The target is the DUF7793 domain-containing protein from unclassified Aequorivita, and the binder is a nanobody.

Target sequence: MERVLETEFCKFWTDGDILYIIYKPIEYLDIDIAKNIVSSRLRFQQGRKQVIFCDTRGIMDSSKIARDYLALEGSILTQKIAIFDDRKFATVMLKYYLFRNVPIVPTAIFTNRDDAITFLRIN
Starting binder sequence: QVQLVESGGGLVQSGDSLRLSCTASGRSISDDEVGWYRQAPGKRRELVADIIGDRAFDYADSVKGRFTISRDNTKDTVYLQMNSLKPEDTAVYYCNAVDPEELEDYWGKGTQVTVSS

Predicted complex (target, then binder):
Amino acid sequence: MERVLETEFCKFWTDGDILYIIYKPIEYLDIDIAKNIVSSRLRFQQGRKQVIFCDTRGIMDSSKIARDYLALEGSILTQKIAIFDDRKFATVMLKYYLFRNVPIVPTAIFTNRDDAITFLRIN
Amino acid sequence: QVQLVESGGGLVQSGDSLRLSCTASGRSISDDEVGWYRQAPGKRRELVADIIGDRAFDYADSVKGRFTISRDNTKDTVYLQMNSLKPEDTAVYYCNAVDPEELEDYWGKGTQVTVSS
Repeated sequence: MERVLETEFCKFWTDGDILYIIYKPIEYLDIDIAKNIVSSRLRFQQGRKQVIFCDTRGIMDSSKIARDYLALEGSILTQKIAIFDDRKFATVMLKYYLFRNVPIVPTAIFTNRDDAITFLRIN
Repeated sequence: QVQLVESGGGLVQSGDSLRLSCTASGRSISDDEVGWYRQAPGKRRELVADIIGDRAFDYADSVKGRFTISRDNTKDTVYLQMNSLKPEDTAVYYCNAVDPEELEDYWGKGTQVTVSS
């Protein structure tokens, strides 16, 4: 039976080697929320390094320090990250962010869920 | 090829205001992410404020509430309104534009802002 963890901010589950993270509605993602999310993910992973499917559509706004925290501290125990977001402003912002903040692990932005999953399965 | 020209810098006193302008030529930057950065002597270049589309997005904590970034695409110009200037705002201010299609950035040559106490 697949484990599911639901917190105030996210829903987590695993299917095979993919860890799914779905952001709930968050009006403003500050540093405290970012720390909570990373802590919850690490606890859920129980030391297992995984590829990440991350649905960011629930995030309406965020602070720079929170984004930087997620990019650096949020890469712990990750192998590859697919960010799914089909909102135009979000995809544009994420492209600029990744341009300026080169990810530690392979990371890409997708507007199509199947393309994101394919990316995570490619060696 | 885009060229960015900053203007509006100068020597002012603590508490004064200045408005910096970054004007593009060669191509439109209306779709670019545009940011103002600053570099004080002996320090790293830091983001001051940026704008994506018509939306001001990030401000450095040290300038929040005092500085405002805005854009006038009819003039291919991005502004930085700097109010309540402090001596620690002294720096060369640079404009940077990122082409969203090519993921390449372009820098202006900078404009000096000096704030005396």

Models generated every interface described here and scoring those interfaces gave every outcome, so structures and results alike are computed, not measured.

Can you tell me whether D to Q at position 50 together with L to Q at position 103 improves or worsens binding to the target? The starting design is the running best. Its D50, in CDR2, has no steady contact with the target, while L103, in CDR3, packs against the target's F99.

Neither; the prediction is neutral, and the running best stays as it is. Q50 only grazes the target's R67 and R100, and Q103 has just a light touch on F99. The binder's D105 gains a salt bridge with the target's R100, but Y37 loses its hydrogen bond there, and I52 and F57 both lose F89. Gains and losses may roughly cancel.

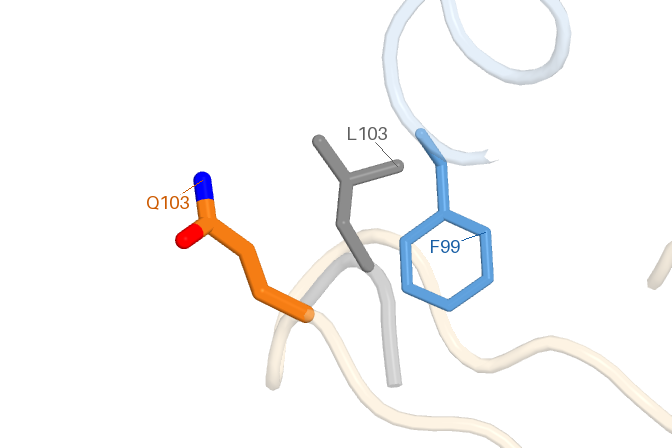
L to Q at position 103 of the binder, near the target's F99, with the old binder laid onto the new pose: old side chain gray, new one orange, target residues blue. The close-ups each come from a single predicted structure, whose polar contacts are dashed; the text counts only contacts that most of the models share.

Would it be possible for you to tell me how binding shifts, if at all, when the running best takes I to L at position 52 and P to Y at position 100? I52, in CDR2, sits against the target's F89, M93 and Y96; P100, in CDR3, packs on Y96.

It shifts sharply downward, by prediction, and neither substitution is kept. The model offers no trustworthy placement for this variant, so contacts can't explain the drop. One possibility is that the bulky tyrosine fits poorly where a compact proline was, but the leucine could equally be at fault.

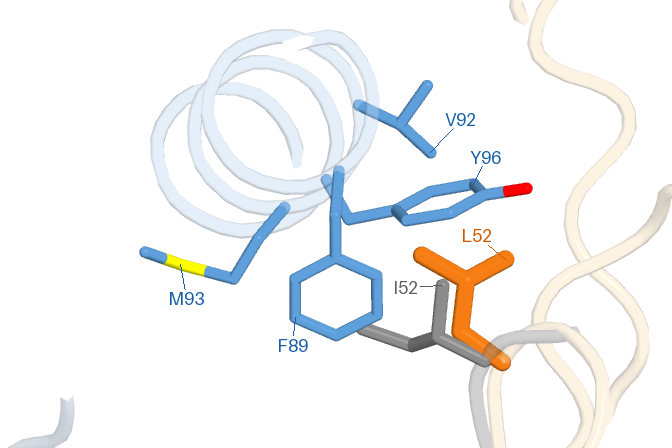
I to L at position 52, with the variant laid onto the earlier design's pose, near the target's F89, V92, M93 and Y96.

Should V to A at position 98 and L to F at position 103 go into the affinity-maturation round? Both are in CDR3. V98 packs on the target's Y96 and F99, and L103 on F99.

No; the pair is predicted to undermine binding, and the running best is unchanged. Again the modelled pose is too uncertain to read contacts from. Alanine is smaller than valine and may cover less of the two aromatic rings, though phenylalanine's added bulk is also a candidate.

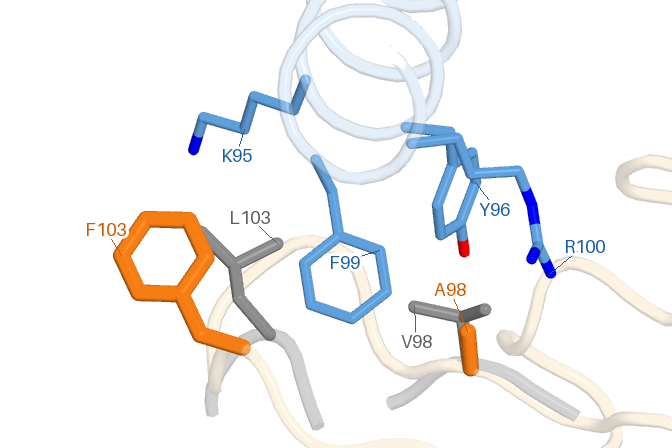
V to A at position 98 and L to F at position 103, with the variant laid onto the earlier design's pose, near the target's K95, Y96, F99 and R100.

Consider E to D at position 33 with L to M at position 103. Does the pair raise, lower, or preserve binding to the target? E33, in CDR1, packs on the target's Y96, makes a backbone hydrogen bond to it, and forms a salt bridge with R100. L103 packs on F99.

It raises predicted binding, and both substitutions join the running best. D33 keeps only its packing on Y96, while M103 still packs on F99. The binder's D105 now forms a salt bridge with the target's R100, perhaps making up for the one lost at position 33. Yet D31's backbone hydrogen bond to Y96, N96's hydrogen bond to R100 and P100's packing on Y96 all disappear, so the contacts don't fully account for the gain.

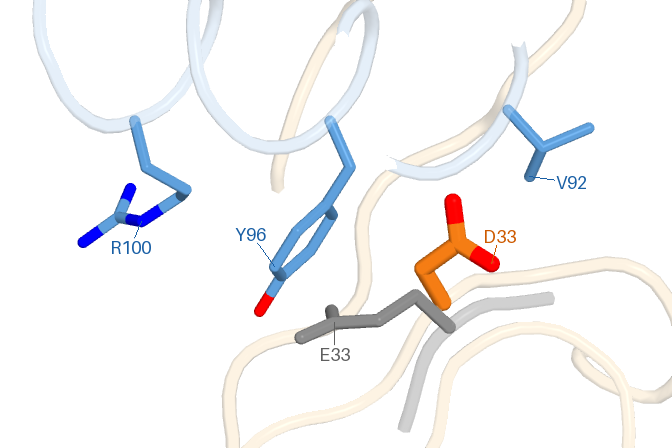
E to D at position 33, near the target's V92, Y96 and R100.

Can you tell me whether D to A at position 33 plus P to I at position 100 improves or worsens binding? In the running best, D33 packs on the target's Y96, and P100 has no steady contact.

The prediction is that it improves binding, and this variant becomes the running best. A33 still packs on Y96, and I100 now reaches V92, K95 and Y96. Elsewhere, L47 loses K64 and F57 loses F89. Isoleucine's larger greasy side chain plausibly suits the neighborhood of V92 and Y96, although the two substitutions were not separated.

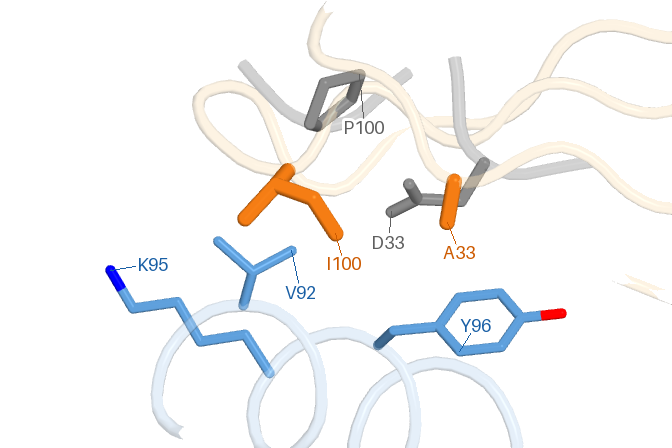
P to I at position 100 and D to A at position 33, near the target's V92, K95 and Y96.

How does binding shift, if at all, with the variant carrying F to H at position 57 and D to G at position 105? F57, in CDR2, packs on the target's R67 and M93. D105, in CDR3, packs on F99 and holds a salt bridge with R100.

It shifts strongly downward in the prediction, so the running best stands. H57 keeps both of F57's contacts, but G105 merely brushes F99 and has no side chain to pair with R100. That lost charge pairing is a likely contributor, without clearing the histidine.

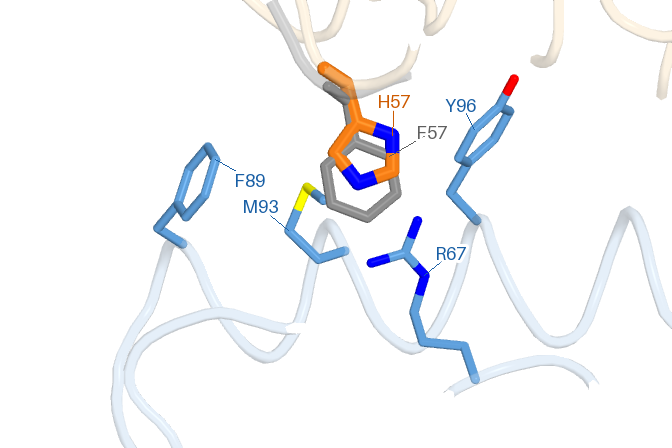
F to H at position 57, near the target's R67, F89, M93 and Y96.

Should D to F at position 50 and V to T at position 98 go into the affinity-maturation round? D50 now hydrogen-bonds to the target's Y96 and packs on it; V98 packs on Y96 and F99.

No; binding is predicted to weaken, and the running best holds. F50 packs on M93 and Y96, and T98 keeps both of valine's contacts. There are even new ones: D31 with K88 (a salt bridge), Y37 with Y96 and R55 with the backbone of M60 (hydrogen bonds). In exchange, I52 loses Y96, F57 loses R67 and M103 loses K95. Threonine's added polarity may suit the aromatic rings less well than valine, but the contacts leave the result largely unexplained.

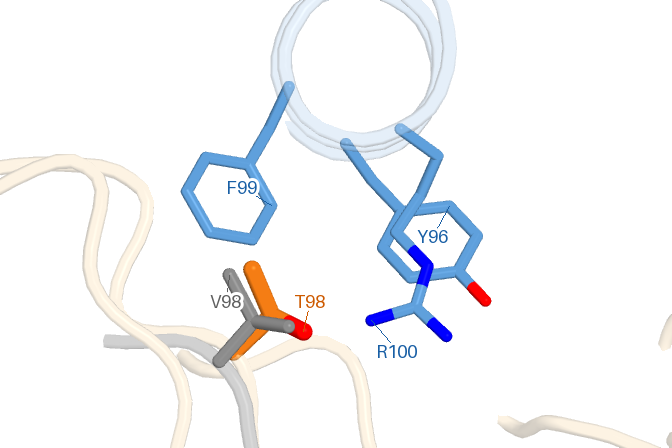
V to T at position 98, near the target's Y96, F99 and R100.

Consider V to L at position 98 with E to M at position 104. Does this raise, lower, or preserve binding? V98 packs on the target's Y96 and F99, while its CDR3 neighbor E104 has only a slight touch on F99.

It lowers binding, according to the prediction, and is not carried forward. L98 holds on to both aromatics, M104 has no steady contact, and I100 loses its packing on Y96. The larger leucine may crowd the loop and disturb I100; that is only an inference, since E104 changed too.

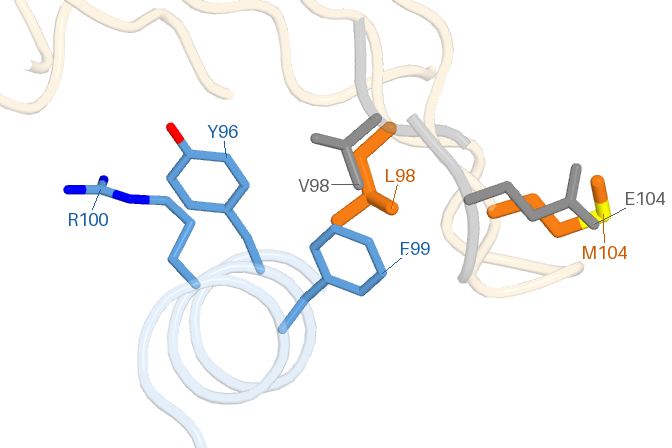
V to L at position 98 and E to M at position 104, near the target's Y96, F99 and R100.

Can you tell me whether D to G at position 50 with F to M at position 57 improves or worsens binding? D50 hydrogen-bonds to and packs on the target's Y96, and F57 packs on R67 and M93.

It is predicted to worsen it, leaving the running best in place. G50 has no steady contact. M57 packs on F89 and M93 but gives up R67, and D58 loses its packing on K64. Y37 gains a hydrogen bond to Y96 and L47 regains K64, evidently without compensating. Methionine lacks the flat aromatic ring that phenylalanine sets beside R67, which may matter, as may glycine's missing side chain.

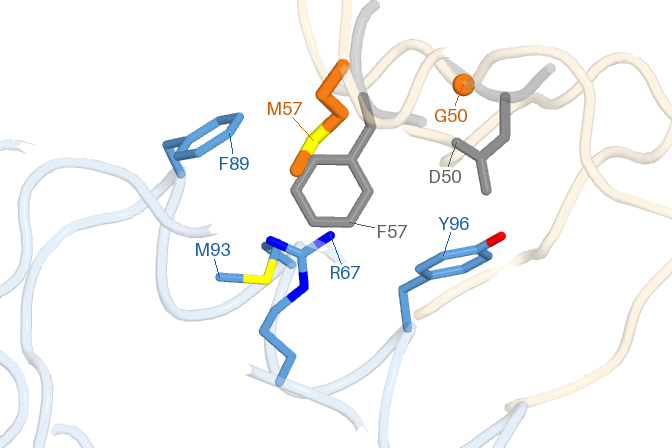
F to M at position 57 and D to G at position 50, near the target's R67, F89, M93 and Y96.

How does binding shift, if at all, with M to G at position 103 and E to R at position 104? M103 packs on the target's K95 and F99; E104 lightly touches F99.

By prediction it hardly shifts, and the running best remains. G103 and R104 each make only glancing contact with F99. Losing M103's whole side chain at so little cost suggests that the interface doesn't lean heavily on this position, unless the arginine is hiding a loss.

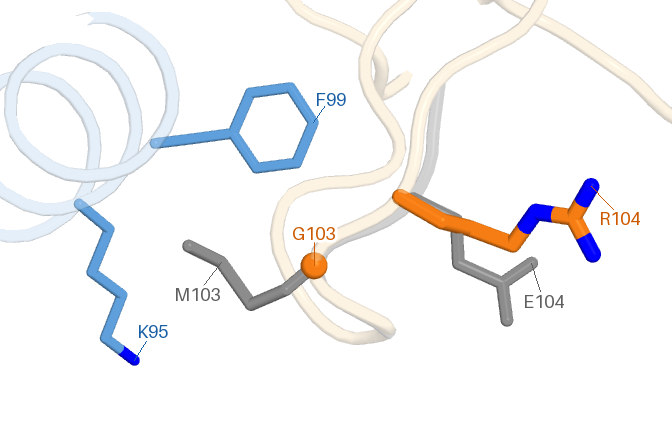
M to G at position 103 and E to R at position 104, near the target's K95 and F99.

Should D to M at position 50 and M to L at position 103 go into the affinity-maturation round? D50 hydrogen-bonds to and packs on the target's Y96, and M103 packs on K95 and F99.

Optional; binding is predicted to be about the same, and the running best is kept. M50 still packs on Y96, while L103 scarcely meets F99. Y37 gains a hydrogen bond to Y96, but I52 loses Y96 and F57 loses R67. Methionine's greasy packing, with Y37's new bond, may offset what D50 provided.

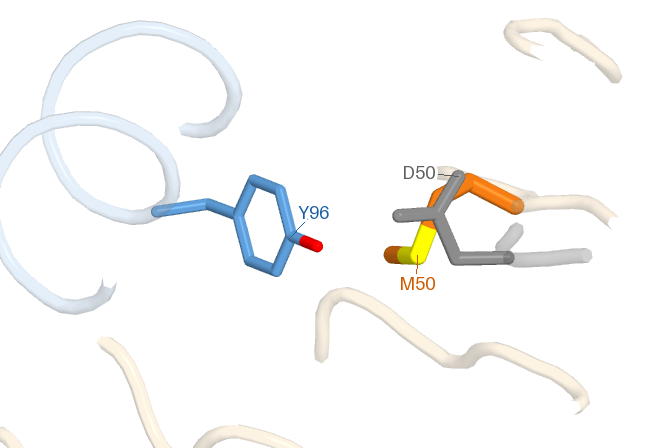
D to M at position 50, near the target's Y96.

Consider D to N at position 58 with V to A at position 98. Does the pair raise, lower, or preserve binding? D58, in CDR2, packs on the target's K64 and forms a salt bridge with R67; V98 packs on Y96 and F99.

It lowers predicted binding, so neither is adopted. N58 keeps K64 but has only a hydrogen bond to R67, and A98 keeps both aromatics. F57 gains Y96, whereas I52 loses F89, I100 loses V92 and M103 loses K95. Neutral asparagine can't offer arginine the same charge attraction, a plausible cost alongside alanine's smaller surface.

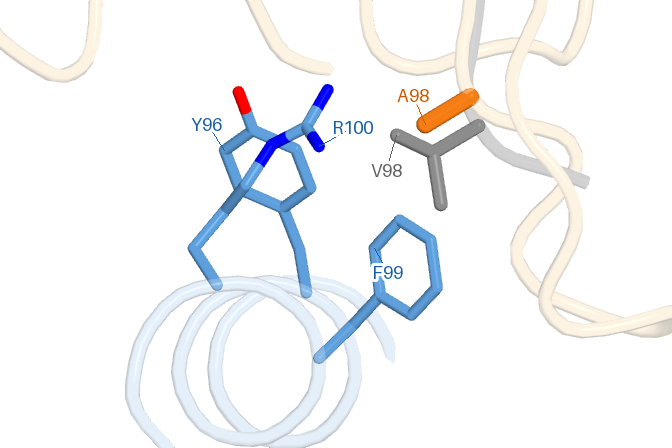
V to A at position 98, near the target's Y96, F99 and R100.

Can you tell me whether I to S at position 100 plus D to G at position 105 improves or worsens binding? I100 packs on the target's V92, K95 and Y96. D105 packs on F99 and pairs with R100 in a salt bridge.

It worsens it by a wide margin in the prediction, and the running best stays. S100 retains only V92, and G105 barely meets F99. D58 gains a salt bridge with R100, but R55 loses F89. Small, polar serine gives up greasy surface and glycine gives up a charge; the pair can't show which costs more.

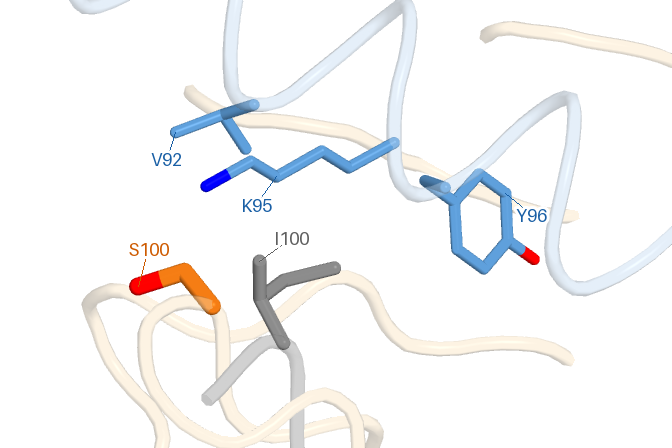
I to S at position 100, near the target's V92, K95 and Y96.

How does binding shift, if at all, with D to G at position 50 and I to N at position 52? D50 hydrogen-bonds to and packs on the target's Y96, while I52 packs on F89, M93 and Y96.

It shifts far downward, by prediction, and the running best is untouched. The modelled pose is not reliable enough to show new contacts. Polar asparagine is a poor chemical match for the greasy and aromatic surroundings of I52, which may explain much of the fall, though D50 changed as well.

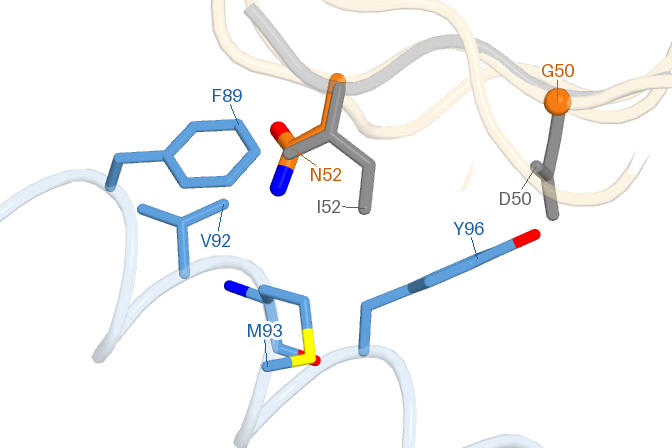
I to N at position 52 and D to G at position 50, with the variant laid onto the earlier design's pose, near the target's F89, V92, M93 and Y96.

Should N to S at position 96 and M to Q at position 103 go into the affinity-maturation round? Both lie in CDR3. The binder's N96 hydrogen-bonds to the target's R100, and M103 packs on K95 and F99.

Yes; the pair is predicted to boost binding, and both substitutions enter the running best. S96 keeps the hydrogen bond to R100. Q103 keeps F99 but not K95, and F57 gains packing on F89. Serine is smaller yet still polar, which may let it hold R100 in less space; the share owed to each substitution is unknown.

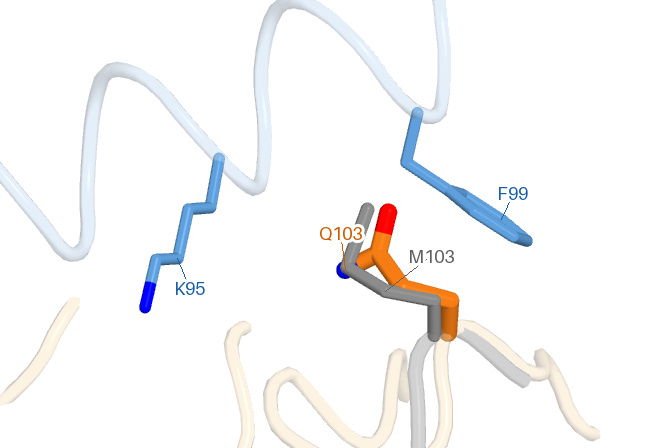
M to Q at position 103, near the target's K95 and F99.

Consider I to K at position 52 with S to T at position 96. Does this raise, lower, or preserve binding? I52 now packs on the target's F89, V92, M93 and Y96, and the binder's S96 hydrogen-bonds to R100.

It lowers binding in the prediction, and the running best is retained. K52 just grazes V92, while T96 keeps the hydrogen bond. Y37 loses its hydrogen bond to R100, and R55 and F57 both lose F89. A charged lysine is probably ill suited to the greasy patch that isoleucine covered.

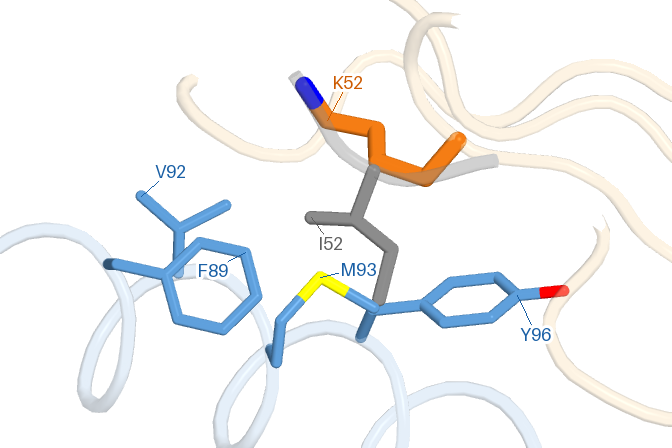
I to K at position 52, near the target's F89, V92, M93 and Y96.

Can you tell me whether D to S at position 50 with I to A at position 52 improves or worsens binding? D50 hydrogen-bonds to and packs on the target's Y96; I52 packs on F89, V92, M93 and Y96.

It worsens it, the prediction says, and the running best stays. S50 hardly touches Y96, and A52 keeps F89 and V92 but loses M93 and Y96. Y37 gains a hydrogen bond to Y96, R55 gains one to the backbone of M60, and F57 swaps R67 for Y96. Alanine probably covers too little greasy surface to replace isoleucine, with the serine a possible second cost.

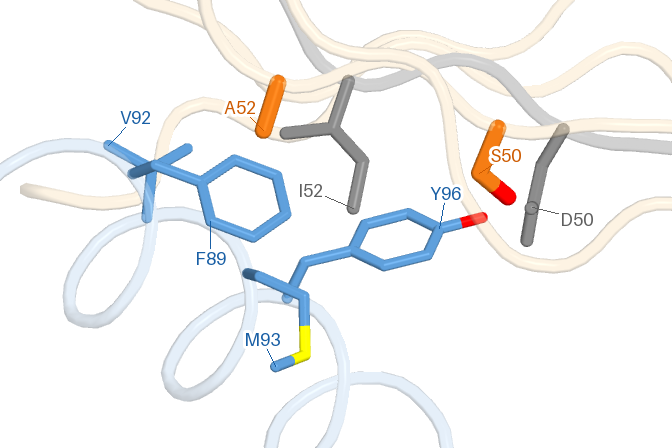
I to A at position 52 and D to S at position 50, near the target's F89, V92, M93 and Y96.

The overall best is therefore the variant that brought in S96 and Q103, on top of the earlier A33 and I100. It is predicted to bind far better than the starting design, with moderate confidence in its modelled interface.

Final binder sequence: QVQLVESGGGLVQSGDSLRLSCTASGRSISDDAVGWYRQAPGKRRELVADIIGDRAFDYADSVKGRFTISRDNTKDTVYLQMNSLKPEDTAVYYCSAVDIEEQEDYWGKGTQVTVSS

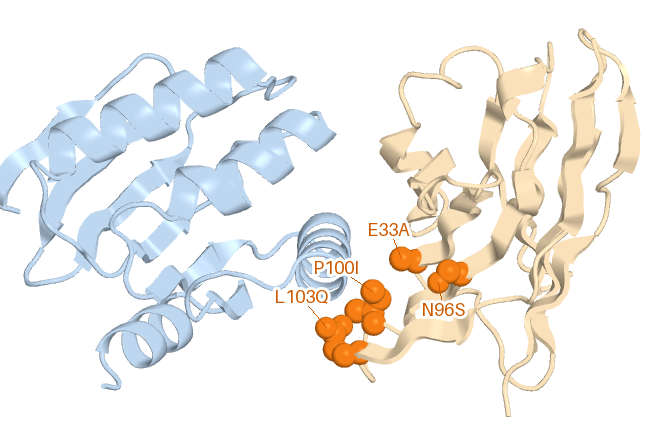
The whole final complex, with the target in pale blue, the binder in pale orange, and the side chains that differ from the start as orange spheres.

What does this target want from a binder? The predictions favor greasy side chains against its helical surface of F89, V92, M93, Y96 and F99, with acidic or polar groups placed to meet R67 and R100.

Position 52 calls for isoleucine: leucine, asparagine, lysine and alanine all appear in weaker variants, each alongside another change. Position 98 favors valine, since alanine, threonine and leucine fare no better in their pairs. Position 100 seems to want a greasy, mid-sized residue; isoleucine arrives with a gain, while tyrosine and serine appear in steep losses. At position 57, keep the phenylalanine, as histidine and methionine both come with losses.

For charge, aspartate at 105 looks valuable: glycine there accompanies two large drops with different partners. Aspartate at 58 pairs with the target's R67, and its one replacement, asparagine, sits in a weaker variant. At position 96, a small polar residue such as serine keeps the hydrogen bond to the target's R100.

Other positions are more forgiving. Position 33 accepts a small, uncharged alanine against the target's Y96. Position 103 tolerates glutamine, methionine, leucine and even glycine, though phenylalanine appears in a weaker pair. Position 50 is unsettled: glutamine and methionine come out neutral, whereas phenylalanine, glycine and serine sit in weaker pairs. Above all, avoid putting polar or charged groups at 52 or stripping the acid from 105, and remember that every substitution was tried in a pair, so each lesson is a lead to test on its own.